The target is an ABM domain-containing protein from a Chloroflexota bacterium. Its binding site spans helices, strands and loops, and mixes nonpolar surface with acidic side chains.

Target sequence: MSQLNTIVIHVRAEQAEEFERRWAEEELPRWKQFHTEGKFISARFYRSEFGTDERPEVAKYVIAVEVPDMAAHAAHDADPGFQEWDREADRYQPEAPLVYGGDILHSVG

Starting binder, a 67-residue minibinder: HIETPAEKKQRKSNLTGKIPFVENLIRKLKRLLEANIGKNPAYVAKLRAQIAQSKATLARLKKALAQ

Co-folded model of the target and the binder:
């Protein structure tokens, strides 16, 4: 049964464009490789444009990754390049991420 | 329904993957906590609670894996 993991990253608004550029340079190639290997069934990265807790000083980025099982996600998280990027990315983040993971109960599409 | 060998392998694989995921979250929370000690006491308290919750989750996952 596939899993969907959703992560909301809080980024200082004044660093949002730098974060987006750095993320694409540091992480997007890894996502493409994991998708090619069948470890990421699908993956989305986007900036929230509206929400009930929006603040002008904080940009919110949403990651949504569907994996065939959590071992596939663990392989991504064990990658040294990801771990290095994740540590470096702390500097952009004034708040902890929100994290939600679970089995997909129903899917359309 | 009796769990098949394939279903058991999938369940163990999921548990094995959830543990490092939660461990990474705890490491991130601890880094953020360290960066905020001495500042923003409400946020520090929230981070400490999130770390405690995540450690409890980790313990439950490890116990479930031992089955």
């Amino acid at each position: 049964m596939s899993q969907l993991n959703t992560i909301v990253i809080h980024v200082r608004a004044e660093q949002a464009e730098e974060f987006e550029r750095r993320w694409a340079e540091e992480e997007l190639p890894r996502w493409k490789q994991f998708h090619t290997e069948g470890k990421f069934i699908s993956a989305r990265f986007y900036r929230s444009e509206f929400g009930t807790d929006e603040r002008p000083e904080v940009a919110k980025y949403v990651i949504a990754v569907e994996v065939p099982d959590m071992a596939a996600h663990a392989a991504h998280d064990a990658d040294p390049g990801f771990q290095e990027w994740d540590r470096e990315a702390d500097r952009y983040q004034p708040e902890a991420p929100l994290v939600y993971g679970g089995d997909i109960l129903h899917s359309v599409g | 329904h009796i769990e098949t060998p394939a279903e058991k392998k999938q369940r163990k694989s999921n548990l094995t993957g959830k543990i490092p995921f939660v461990e990474n979250l705890i490491r991130k929370l601890k880094r953020l906590l360290e960066a905020n000690i001495g500042k923003n006491p409400a946020y520090v308290a929230k981070l400490r609670a999130q770390i405690a919750q995540s450690k409890a989750t980790l313990a439950r996952l490890k116990k479930a894996l031992a089955q």

All structures and binding changes here come from computation, and none is measured. The binder's first helix runs from target D69 and M70, past H73 and V99, to D86 and D90, while its second helix meets the target loop around E95 and A96. Mutations are always in the binder, and each variant is compared with the parent sequence, the best design up to that point.

Relative to the parent sequence, is Q10L/K28R a tighter or a looser binder?

Prediction: Looser. In the first helix, Q10 only grazes the target, but K28 forms salt bridges with target D86 and D90, hydrogen-bonds to Q93 and rests against P97. Arginine keeps the charge, yet its broader tip may fit poorly. The variant cannot be placed reliably, and either mutation could be responsible.

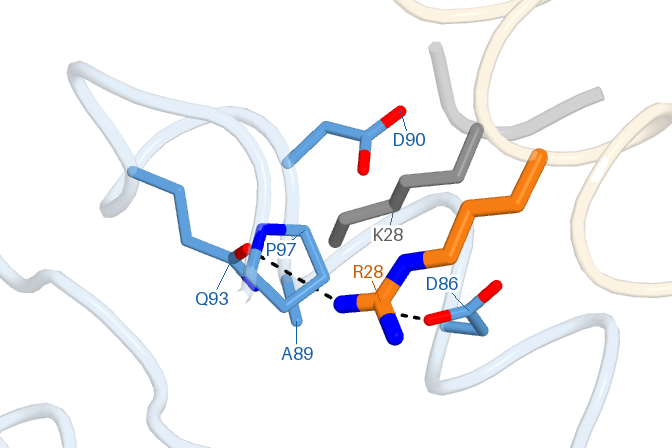
K28R near target D86, D90, Q93 and P97, with the old side chain gray, the new one orange and target residues blue. Dashes in these pictures mark polar contacts in a single prediction; the discussion ignores those that don't recur across predictions.

Does G17L make this a worse binder?

Prediction: Yes, it binds worse. G17, in the first helix, lightly touches target M70, A71 and A74. With leucine no dependable binding arrangement emerges, which suggests too little room for a bulky side chain.

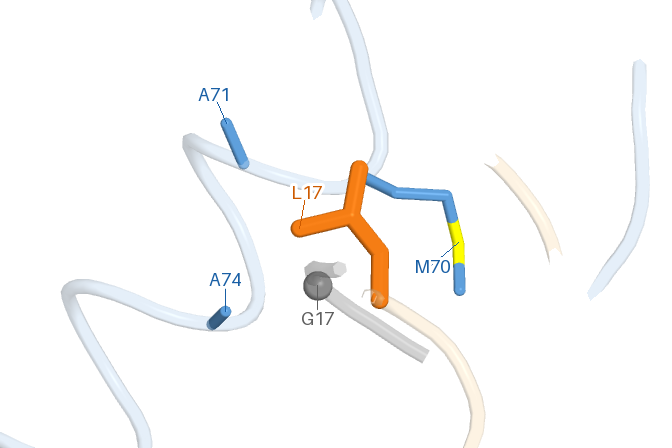
G17L beside target M70, A71 and A74.

What is the verdict on K18R?

Prediction: Beneficial. Lysine lies against target M70. Arginine keeps that contact and adds a hydrogen bond to target Q3 and a salt bridge with D103, probably because its guanidinium group can engage several partners. Binder N14 and K28 also gain contacts, although S13 loses its hydrogen bond and P20 its packing. K18R joins the parent sequence.

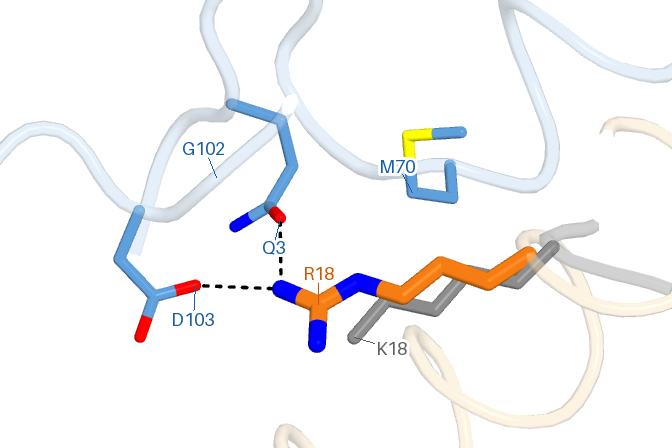
K18R with target Q3, M70 and D103.

Is Q10A affinity-enhancing, affinity-reducing or affinity-neutral?

Prediction: Affinity-reducing. Glutamine merely brushes target M1, P68 and D69, and alanine makes no lasting contact. The cost may be indirect: binder N14, a helical turn away, loses its packing against target Q3 and its hydrogen bond to the M70 backbone.

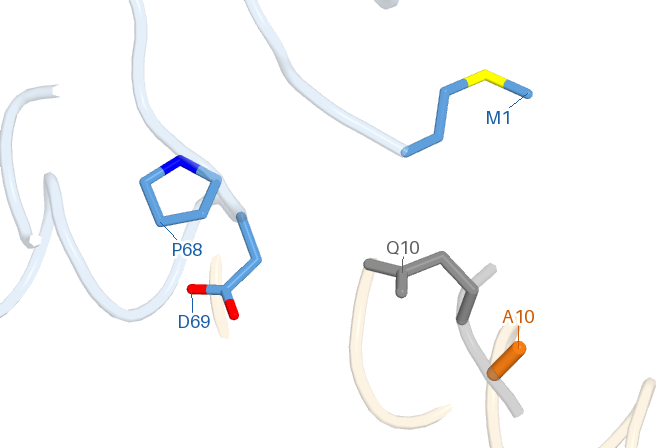
Q10A near target M1, P68 and D69.

Does S13I bind more tightly or more loosely than the parent sequence?

Prediction: More tightly. This first-helix serine now scarcely reaches target D69, whereas isoleucine packs against it. The larger side chain plausibly covers more of the target loop. S13I is carried forward.

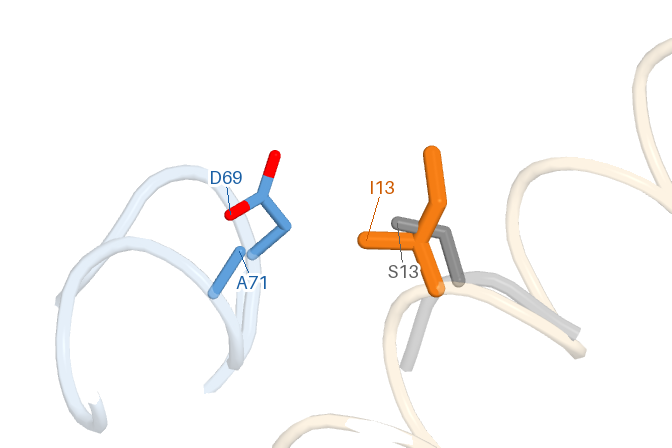
S13I beside target D69 and A71.

Is the binder worse after F21V/L32R?

Prediction: Yes, far worse. Midway along the first helix, F21 nestles among target N5, M70, H73 and V99, while L32 leans on target D90. The variant has no convincing bound structure. Valine probably leaves the ring's space unfilled, but its effect cannot be separated from that of L32R.

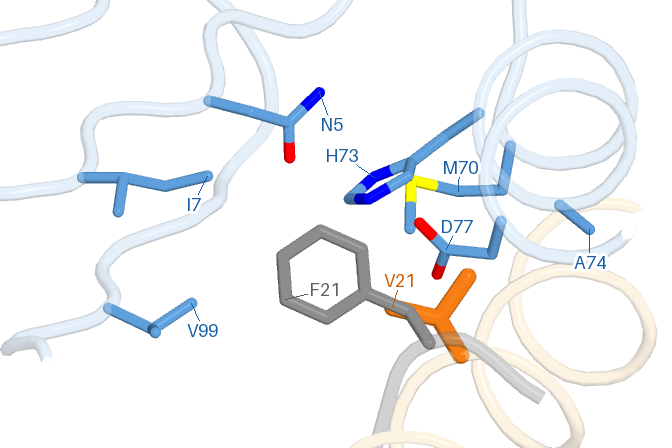
F21V among target N5, M70, H73 and V99.

How should we judge N14S/F21Y?

Prediction: Strongly detrimental. N14 fits against target Q3 and M70 and hydrogen-bonds to the M70 backbone, which serine may be too short to reach. Tyrosine adds a hydroxyl to the largely nonpolar surroundings of F21. Either change could hurt, and there is no trustworthy model of the complex to inspect.

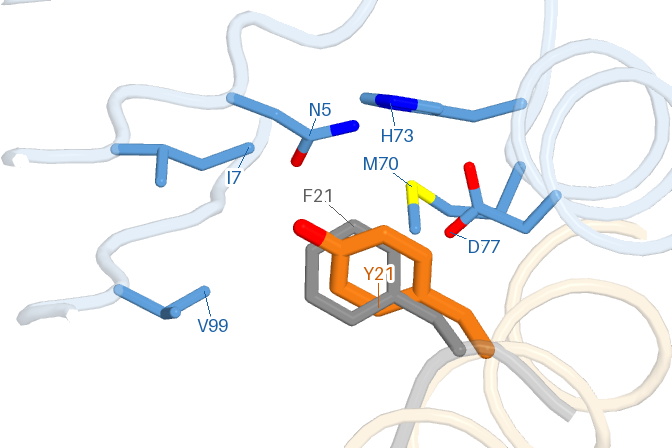
F21Y among target N5, M70, H73 and V99.

Does N14R enhance affinity, reduce it or leave it alone?

Prediction: It greatly reduces affinity. The binder no longer settles into a credible position, and here the change at N14 stands alone. Compact asparagine seems to suit the space by target Q3 and the M70 backbone much better than long, charged arginine.

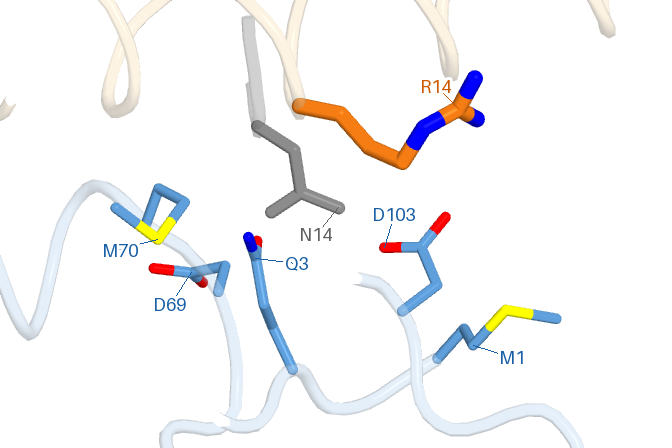
N14R near target Q3, D69 and M70.

Is R18S a tighter or a looser binder than the parent sequence?

Prediction: Looser. Serine gives up the hydrogen bond to target Q3 and the salt bridge with D103, and hardly reaches M70. Taken with the lysine comparison, this suggests that both the length and the tip of arginine matter.

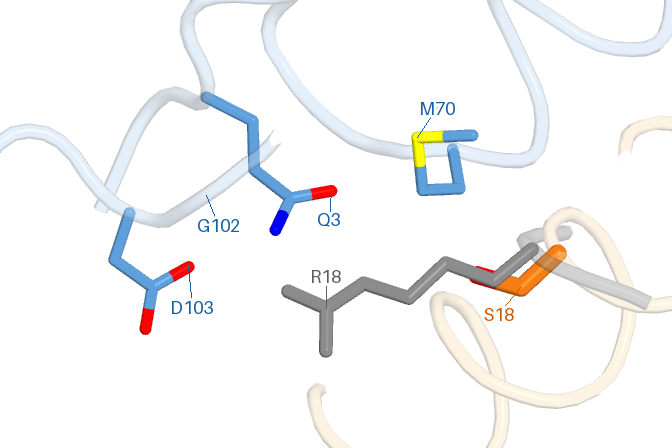
R18S with target Q3, M70 and D103.

Does binding suffer with G17W?

Prediction: Yes, severely. The largest side chain replaces the smallest opposite target M70, A71 and A74, and the bound position becomes uncertain. As with leucine, the likely reason is that bulk prevents the helix from approaching closely.

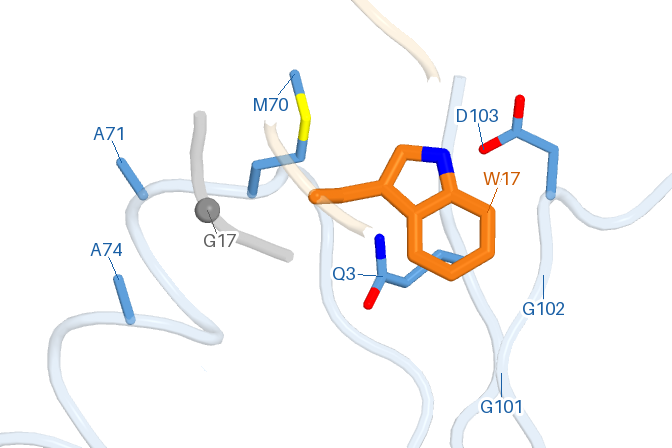
G17W beside target M70, A71 and A74.

What is the verdict on L29Q?

Prediction: Beneficial. At this first-helix position, leucine and glutamine both just skim target A96, so their own contacts do not explain the gain. Binder L32 now packs against that alanine, which may contribute. L29Q enters the parent sequence.

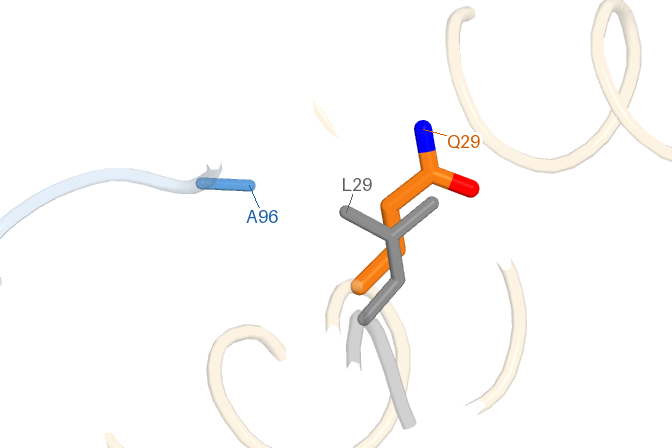
L29Q near target A96.

How would you categorise the effect of I13T/L25F on affinity?

Prediction: Affinity-reducing. Threonine still rests on target D69. Farther along the helix, L25 contacts target V99, and phenylalanine reaches P97 as well. These contacts do not account for the decline, and neither mutation can be singled out.

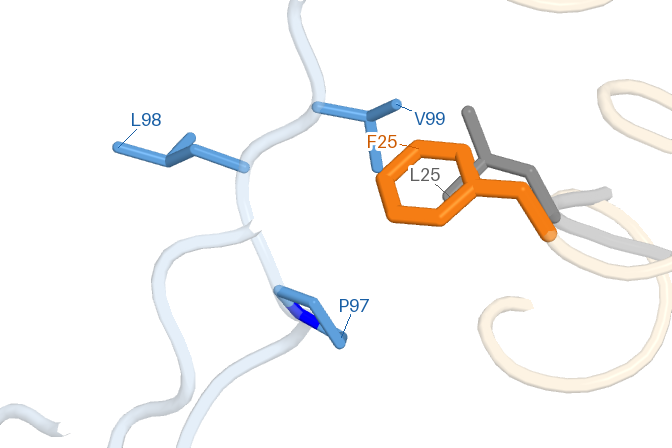
L25F beside target P97, L98 and V99.

With L47F, is binding tighter or looser?

Prediction: Much looser. In the second helix, L47 only grazes target A96, while phenylalanine presses against E95 and A96. Meanwhile binder Y43 loses its contacts with that loop, and binder K46 comes near the likewise positive target R55. The ring may shift the helix unfavorably, though no single contact is established as the cause.

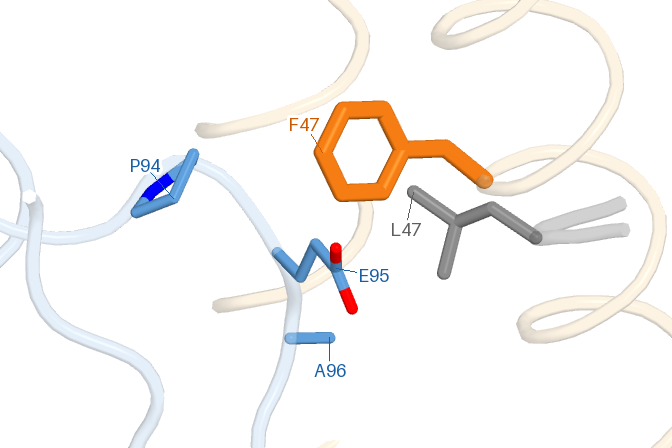
L47F against target P94, E95 and A96.

Is F21K a worse binder than the parent sequence?

Prediction: Yes, it binds worse. Phenylalanine here sits against target I7, M70, H73 and V99. Lysine exchanges these for contact with target N5 and a salt bridge with D77. The new charge pair apparently cannot repay the lost nonpolar packing.

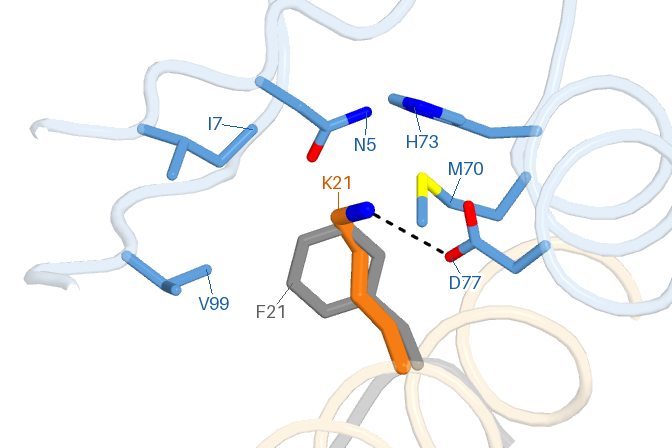
F21K among target N5, I7, M70, H73, D77 and V99.

How should we judge P20S/Y43A?

Prediction: Beneficial. Serine, like proline, makes only glancing contact with target A74. Alanine gives up the tyrosine's packing against target E95 and its hydrogen bond to the A96 backbone, so the contacts leave the gain unexplained. Removing a proline may steady the first helix, but neither mutation is tested alone. Both are kept.

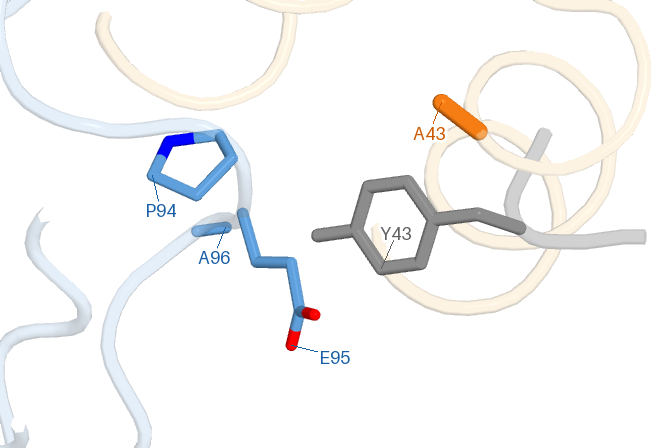
Y43A near target P94, E95 and A96.

Does R18M/S20D raise affinity, lower it or leave it unchanged?

Prediction: It lowers affinity. Methionine stays against target M70 but loses the polar links to Q3 and D103, while aspartate, like serine, scarcely meets target A74. Binder Q10 gains a hydrogen bond to target D69, but I13 stops packing there and N14 loses target Q3. Losing arginine is a plausible cause, given R18S, though S20D may share the blame.

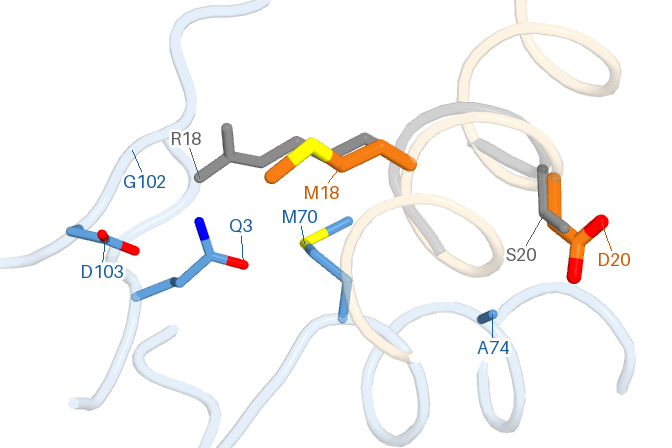
R18M/S20D with target Q3, M70, A74 and D103.

The best design overall carries S13I/K18R/P20S/L29Q/Y43A. Its interface is modelled with confidence, and it is predicted to bind far better than the starting binder.

Final sequence: HIETPAEKKQRKINLTGRISFVENLIRKQKRLLEANIGKNPAAVAKLRAQIAQSKATLARLKKALAQ

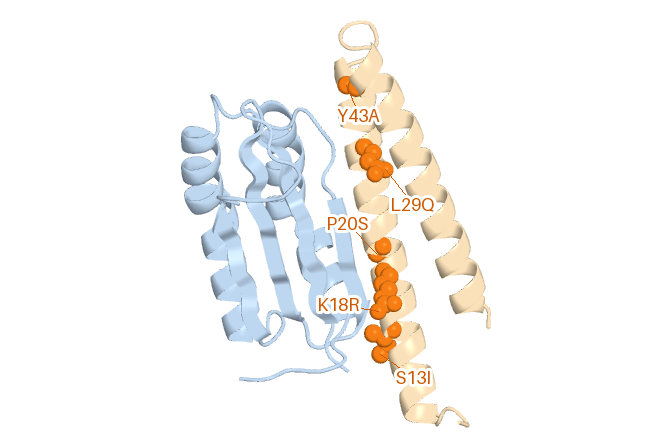
The whole final complex, with the target pale blue, the binder pale orange and side chains that differ from the start as orange spheres.

So what does this target want from a binder? The predictions favor an interface carried mainly by the first helix. At one end, they favor isoleucine at 13 against target D69, asparagine at 14 bonded to the M70 backbone, and arginine at 18 reaching Q3 and D103, with glutamine retained at 10. In the middle, they favor glycine at 17 and phenylalanine at 21 against target I7, M70, H73 and V99, with binder L25 covering target P97 and V99.

Farther along, the best model pairs binder K28 and R31 with the acidic target D86 and D90, rests L32 on target D90 and A96, and links second-helix K46 to target E95, although no variant isolates these contacts. The predictions also favor glutamine at 29, and serine at 20 together with alanine at 43. They argue against bulky residues at 17, arginine at 14, serine at 18, phenylalanine at 47, and trading the ring at 21 for a charge.